# Designing a nanobody against Ribonuclease H

This site on Ribonuclease H mixes oily side chains with charged ones, so a binder faces the problem of covering hydrophobic surface while accommodating the charges beside it. All structures and outcomes here are computed, not measured.

Target sequence: MRKTKKYYAVRRGRHPGIYPTWDLAKAQIDGYSGAQYKSFQTKREASAYLYNEQAPITETEGSHTQRPEIIVFTDGGSRNHGNVAGGHVKSNDKAAWAYLIDAPTGQHVDSGGEYGVTNNRMEIMALVKALQWLSEHQLSHAGIGVVSDSRYVLNAITKHWIDGWKKRGWKRSGGELKNKELWQQLDELLHQFSNIQFGWTKGHATNKGNVFVDEKLNQTMDKM

Starting nanobody: EVQLVESGGGLVQPGGSLRLSCAASGFFFRINDMSWVRQAPGKGLEWVATISFIDGSTDYVDSVKGRFTISRDNAKKSLYLQMNSLRAEDTAVYYCAKLHLLYDEIDYRGQGTLVTVSS

Backbone model:
């Protein structure tokens, strides 16, 4: 049986609110005395439950993952002719990176452009720049969740491709590692972060941060 | 620092109208879903209305449909609630609320503005 999308309303828990998954909602209620929560098929119903304070039906299920307090959205893009295999990037082709850091103390955004480079390079750069900012602001030990749709970057981290490149002196089996200097910077940065999680974005219509960073990087390229 | 400052509340007769405003700062207003919630004396918080940033769509609790209109002005970083045909049961402190970018829950709310509907 295929499950439809659900919204989990936590009325009483560590952080009351509406959660998109059971695992996130359960993190708010596991071990919390007097937890109250319910799931719904629509966000509207979940909001009505949460704010109407009716006596609820309680559901419980075993799983807990600590919710990050800081969310980082990253994106990279290019306007070039080398987006297909075998193509090449021209020296005046535009590319840009952008990130948005959403933290309890406020939001921080940045973006930058580069000519003659690939979108994959910009995807790495977006993350490097975001992590540099967090490190410089004494946030490397905070709970951080990174939201990116780049399998190029996410696979390198989550499947430990970076570790393999390090062992081989920063080389691929067929030659030079593209973007080697950025991978080296990213590796060094990642060692400073003690509570960072990486994830693939959930979907275009519900990921407001990715909409923003996509708009930002395009604005950067428009001005180049 | 995220700040949400509500205004426009007051005393009004049944059947009357009020327009609530919320001035926002400290976050990128345009990319956040915004809500009005209210708290009647001795009651819990009640969701009133939400406006989505993606498509501008609005949703309302049934008790205010056809009477209340939520709107936003991204250039002024402001949220509004036009309340028409007010009833005694609309008496509450009204709060402007910013929803979280990822979790779609109340992230911050303001201090509130009191609306009293009384003959």
């Amino acid at each position: 049986m295929r499950k439809t999308k659900k919204y989990y309303a936590v009325r009483r828990g560590r952080h009351p609110g509406i959660y998109p998954t059971w695992d996130l909602a359960k993190a708010q209620i596991d071990g919390y005395s007097g937890a109250q929560y319910k799931s719904f098929q629509t966000k509207r119903e979940a909001s009505a439950y949460l704010y109407n304070e009716q006596a609820p039906i309680t559901e419980t299920e075993g799983s807990h993952t600590q919710r990050p307090e800081i969310i980082v959205f990253t994106d990279g893009g290019s306007r070039n002719h080398g987006n297909v295999a075998g193509g090449h990037v021209k020296s005046n082709d535009k590319a840009a990176w952008a990130y948005l850091i959403d933290a309890p103390t406020g939001q921080h955004v940045d973006s930058g452009g580069e000519y003659g480079v690939t979108n994959n390079r910009m995807e790495i750069m977006a993350l490097v720049k975001a992590l540099q900012w967090l490190s410089e602001h004494q946030l490397s030990h905070a709970g951080i969740g990174v939201v990116s749709d780049s399998r190029y970057v996410l696979n390198a981290i989550t499947k430990h491709w970076i570790d393999g490149w390090k062992k081989r002196g920063w080389k691929r089996s067929g030659g030079e590692l593209k973007n080697k200097e950025l991978w080296q910077q990213l590796d060094e940065l990642l060692h400073q972060f003690s509570n960072i999680q990486f994830g693939w974005t959930k979907g275009h219509a519900t990921n407001k941060g990715n909409v923003f960073v996509d708009e930002k990087l395009n604005q950067t390229m428009d001005k180049m | 620092e995220v700040q949400l400052v509500e205004s426009g509340g007051g005393l009004v007769q049944p059947g009357g109208s009020l327009r609530l405003s919320c001035a926002a700062s400290g976050f990128f207003f345009r990319i956040n879903d915004m809500s009005w919630v209210r708290q009647a004396p001795g009651k819990g918080l009640e969701w009133v209305a939400t406006i989505s940033f993606i498509d501008g769509s609005t949703d309302y609790v049934d008790s205010v449909k056809g009477r209340f209109t939520i709107s936003r002005d991204n250039a002024k970083k402001s949220l509004y609630l036009q309340m028409n045909s007010l009833r005694a049961e609309d008496t509450a402190v009204y709060y402007c609320a910013k929803l979280h970018l990822l979790y779609d829950e109340i992230d911050y709310r303001g201090q509130g503005t009191l609306v009293t509907v009384s003959s």

Numbering is sequential along each chain, not an antibody scheme. Each round mutates the running best, initially this nanobody.

## L to K at position 101, E to F at position 105

In the binder's CDR3 loop, L101 rests against target F73, D102 and K208, while E105 forms a salt bridge with target R67. Is this variant predicted to bind more tightly than the running best?

No, far less tightly. No reliable pose emerges. Burying a charge and losing a salt bridge could both contribute.

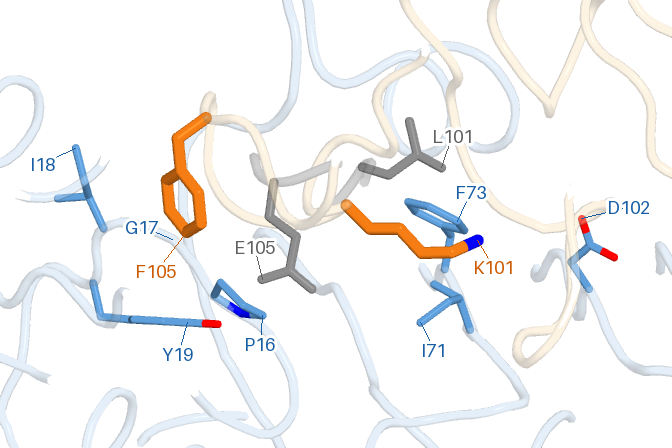
L to K at position 101 and E to F at position 105, with old side chains gray, new ones orange, and target residues including I71, F73 and D102 blue. Only one of the repeated predictions is pictured each time, with dashes for its possible hydrogen bonds; the text counts only contacts that most of the models share.

## L to W at position 101

Only the binder's leucine against target F73, D102 and K208 changes. Is predicted binding improved or set back?

Set back sharply. The binder cannot be placed confidently; tryptophan may be too bulky here.

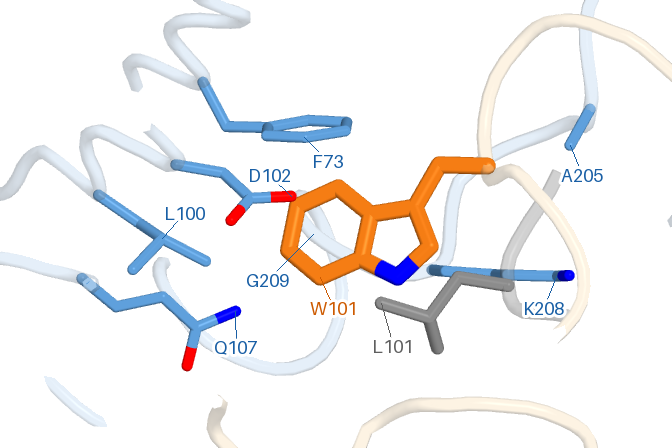
L to W at position 101, with target F73, L100, D102 and K208.

## F to I at position 28, F to W at position 53

CDR1's F28 touches target L100, Q107, V109 and F212, with a backbone hydrogen bond to Q107. CDR2's F53 touches target K208. Should we expect worse binding?

No, it is predicted to bind better and becomes the running best. In a shifted pose, I28 keeps target Q107 and V109, while W53 spans target K208, V211 and F212. The broader ring may help, but neither mutation is isolated.

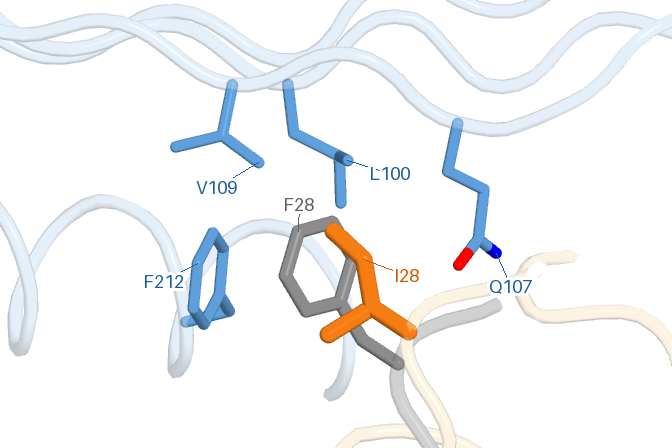
F to I at position 28, with target L100, Q107, V109 and F212.

## S to R at position 52, E to D at position 105

CDR2's S52 has no steady contact; binder E105 pairs with target R67. Do these mutations damage binding?

They don't; predicted binding improves, and both carry forward. R52 finds no steady partner, and D105 keeps the bridge. Binder W53 trades target F212 for E215, and binder D104 gains a bridge to target K208. The shifted pose may explain the benefit.

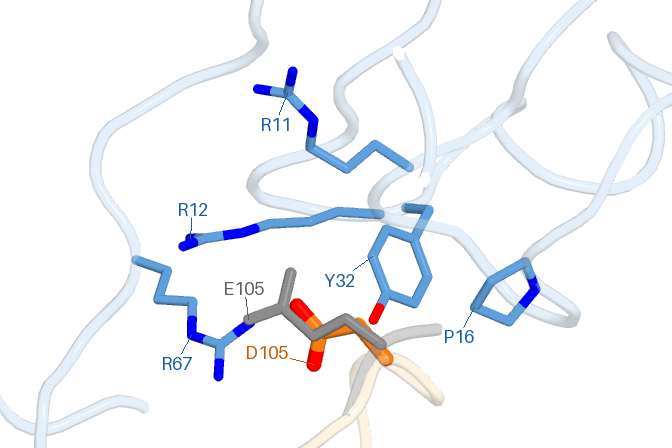
E to D at position 105, with target R11, R12 and R67.

## L to I at position 102, D to A at position 105

CDR3's L102 lies against target I71 and V147, and D105 bridges to target R67. Good or bad for predicted binding?

Bad. The binder moves: I102 meets target F73, W200 and H204, A105 grazes target P16, G17 and Y51, and the nanobody framework makes new contacts. Losing the charge pair plausibly removes an anchor, though leucine's replacement may matter too.

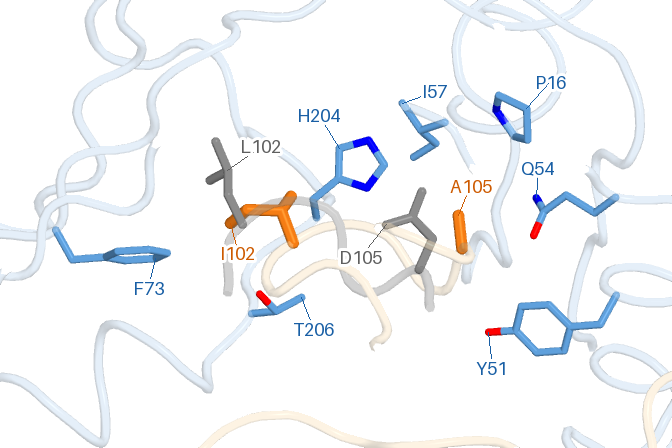
L to I at position 102 and D to A at position 105, with target P16, Y51, F73 and H204.

## D to G at position 33, W to Q at position 53

CDR1's D33 forms a salt bridge with target K208; binder W53 covers target K208, V211 and E215. Is tighter binding expected?

No, the prediction is weaker binding. G33 loses steady contact and Q53 retains only target K208. Both charge pairing and hydrophobic coverage probably suffer.

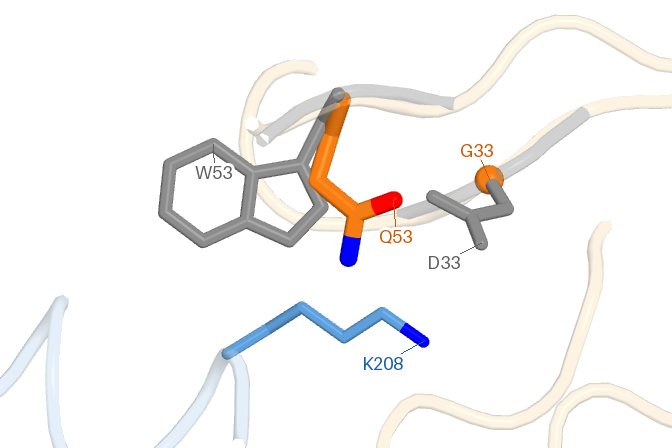
W to Q at position 53 and D to G at position 33, with target K208.

## F to M at position 27, D to E at position 104

CDR1's F27 brushes target Q107, and CDR3's D104 pairs with target K208. Is this a predicted improvement or regression?

Neither; it performs on par, and the running best stays. M27 remains peripheral and E104 keeps the bridge, consistent with little chemical change.

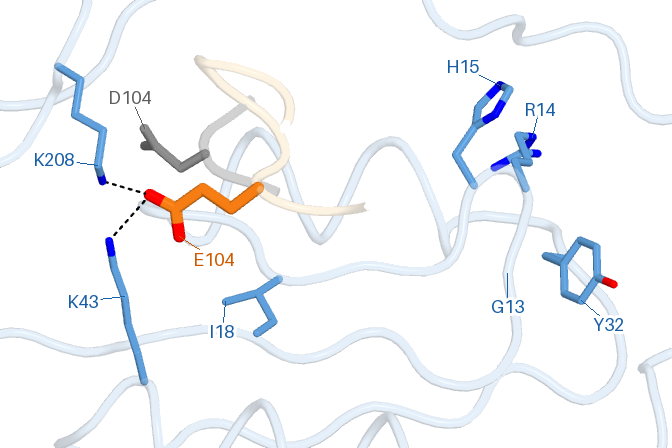
D to E at position 104, with target R14, K43 and K208.

## R to N at position 30, D to L at position 104

CDR1's R30 leans on target F212 and pairs with E215; binder D104 pairs with target K208. Should this variant bind worse?

Yes, it is predicted to be worse. N30 has no steady partner, L104 only skims target K208, and binder W53 loses target E215. The loss of salt bridges is a likely cause.

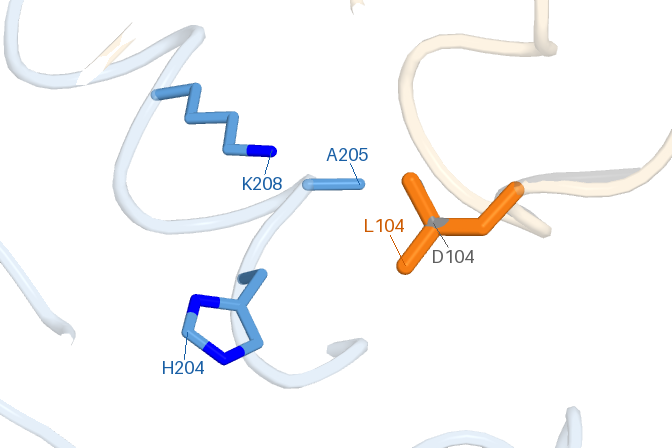
D to L at position 104, with target H204, A205 and K208.

## W to F at position 53, L to F at position 101

Binder W53 covers target K208, V211 and E215. L101 touches target F73 and D102, with a backbone hydrogen bond to K208. Does this pair damage binding?

It does; predicted binding suffers greatly. F53 keeps only target K208, although F101 adds packing against target L100, K208 and G209. Reduced coverage at 53 or crowding at 101 may outweigh those additions.

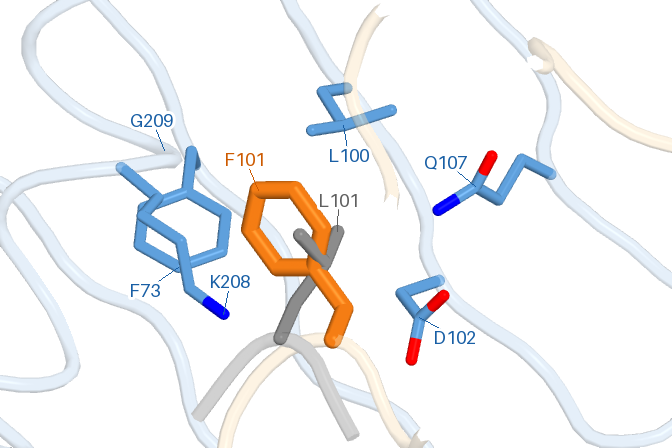
L to F at position 101, with target F73, L100, D102 and K208.

## F to M at position 27, D to G at position 104

Binder F27 grazes target Q107, and D104 bridges to target K208. Good or bad for modelled binding?

Neither, and the running best stays. M27 still grazes target Q107, while G104 loses steady contact. This bridge seems dispensable, perhaps because binder D33 also pairs with target K208. That makes binder R30 the likelier loss in the earlier pair.

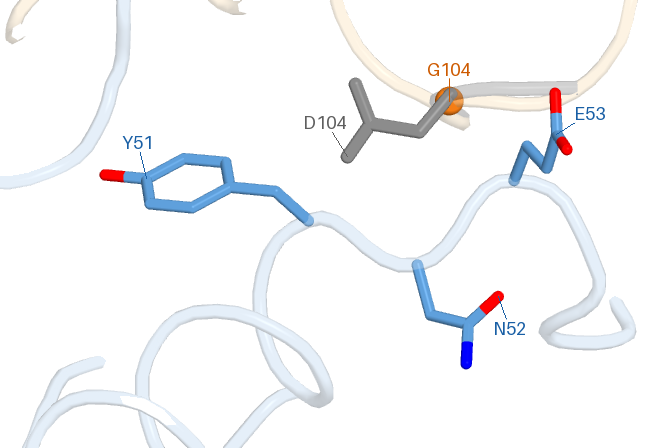
D to G at position 104, with target Y51, N52 and E53.

## I to N at position 28

Binder I28 meets target Q107 through packing and a backbone hydrogen bond. Is the variant predicted to bind more tightly?

No, less tightly. N28 keeps the hydrogen bond but loses the packing, suggesting that a hydrophobic side chain suits this spot.

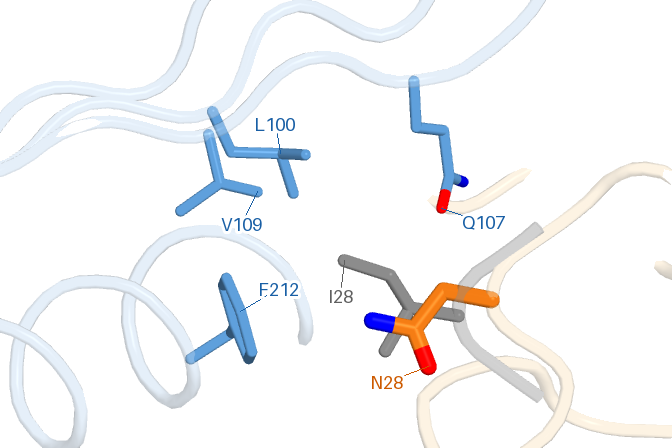
I to N at position 28, with target L100, Q107, V109 and F212.

## L to Y at position 102

Binder L102 touches target I71 and V147. For predicted binding, is tyrosine an improvement or a regression?

An improvement, and it joins the running best. Y102 keeps both contacts, adds target F73 and W200, and hydrogen-bonds to W200's backbone. A broad ring with a polar tip probably suits this patch, outweighing contacts lost at binder W53 and L101.

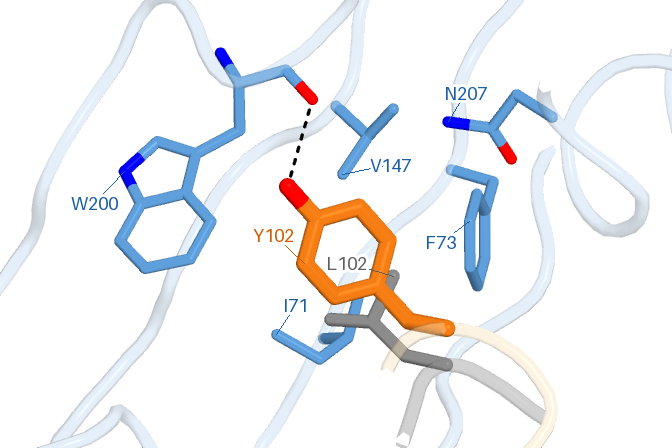
L to Y at position 102, with target I71, F73, V147 and W200.

## I to N at position 28, I to N at position 106

Binder I28 sits against target Q107; CDR3's I106 has no steady target contact. Should we expect worse binding?

Yes, the prediction is far worse. N28 again keeps only its hydrogen bond, and binder I54 loses target K208. N106 finds no partner, so contacts do not explain any part it plays.

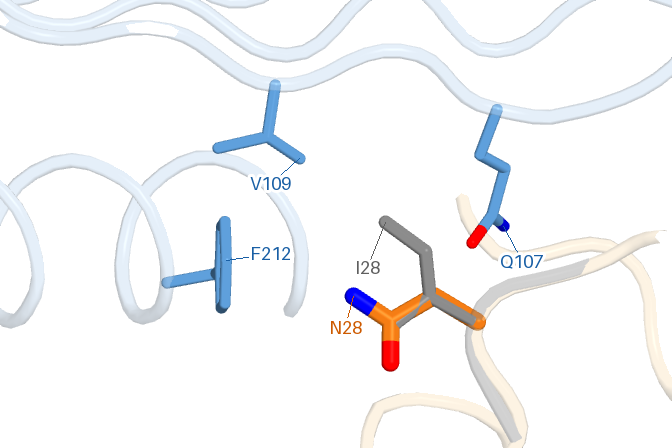
I to N at position 28, with target Q107, V109 and F212.

## R to L at position 30, Y to L at position 103

Binder R30 engages target F212 and E215. CDR3's Y103 lies against target R67 and I71 and hydrogen-bonds to P68's backbone. Do the leucines damage binding?

They do; predicted binding suffers severely, leaving no dependable pose. Leucine can supply neither arginine's charge nor tyrosine's hydroxyl, and either loss could matter.

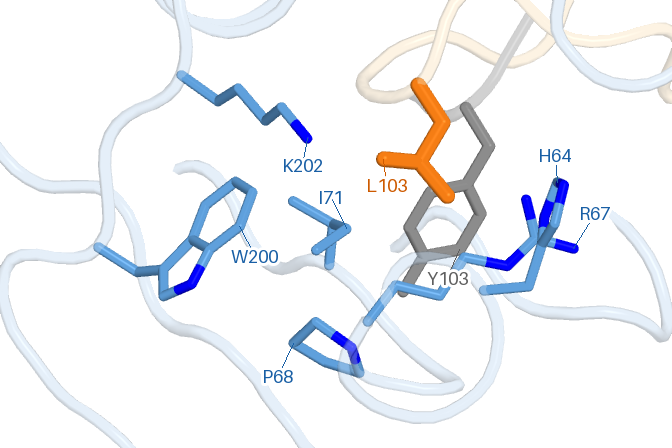
Y to L at position 103, with target R67, P68 and I71.

## I to W at position 31, D to T at position 105

CDR1's I31 touches target F212, and binder D105 pairs with target R67. Good or bad for predicted binding?

Very bad. W31 reaches target F212 and E215, but T105 hardly meets target R67, and binder I28 and I54 lose packing. Added bulk, lost charge or both may unseat the loops.

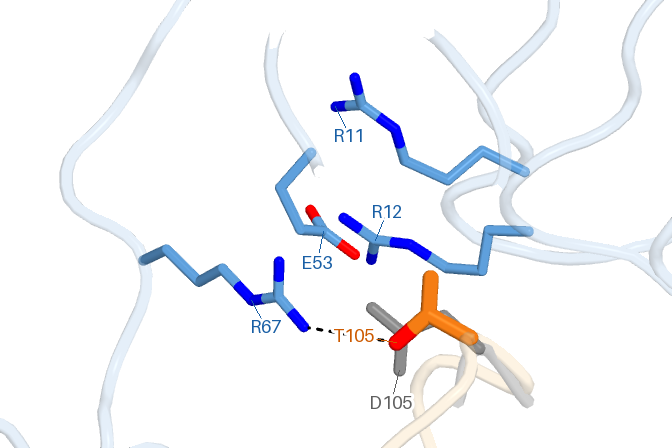
D to T at position 105, with target R11, R12 and R67.

## W to F at position 53, Y to G at position 103

Binder W53 covers target K208 and V211; Y103 engages target R67, P68 and I71. Is tighter binding expected?

No, predicted binding is far weaker. F53 keeps both partners, whereas G103 exchanges the tyrosine's contacts for a backbone hydrogen bond to target K208. Losing tyrosine plausibly hurts, but its effect is not isolated.

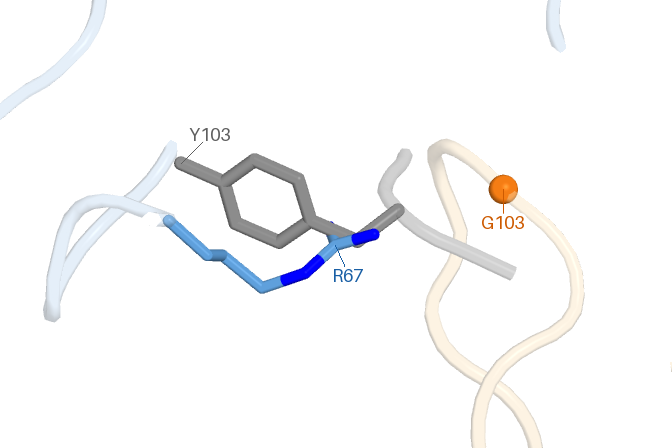
Y to G at position 103, with target R67.

## What this target wants from a binder

The overall best carries I28, R52, W53, Y102 and D105. It is predicted to bind far better than the start, with moderate confidence in its interface.

Final sequence: EVQLVESGGGLVQPGGSLRLSCAASGFIFRINDMSWVRQAPGKGLEWVATIRWIDGSTDYVDSVKGRFTISRDNAKKSLYLQMNSLRAEDTAVYYCAKLHLYYDDIDYRGQGTLVTVSS

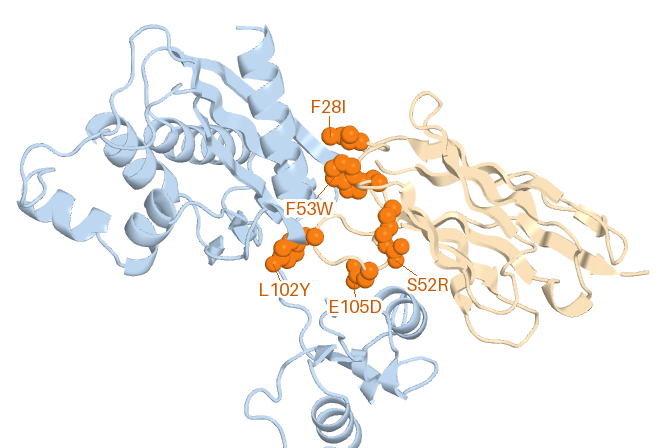
The final complex, with the target pale blue, the binder pale orange and mutated side chains as orange spheres.

The predictions favor a hydrophobic CDR3 core: leucine at 101 against target F73, and tyrosine at 102 reaching target W200. They also favor hydrophobic packing at binder position 28. Single mutations support these choices.

With less certainty, paired mutations favor binder W53 over target K208 and V211, binder I31 against target F212, and binder Y103 beside target R67. They also support salt bridges from binder R30, D33 and D105 to target E215, K208 and R67, respectively. Binder positions 27 and 104 appear more tolerant.

The predictions argue against bulky rings or lysine at binder position 101, asparagine at 28, and removing the ring at 103 or the acid at 105.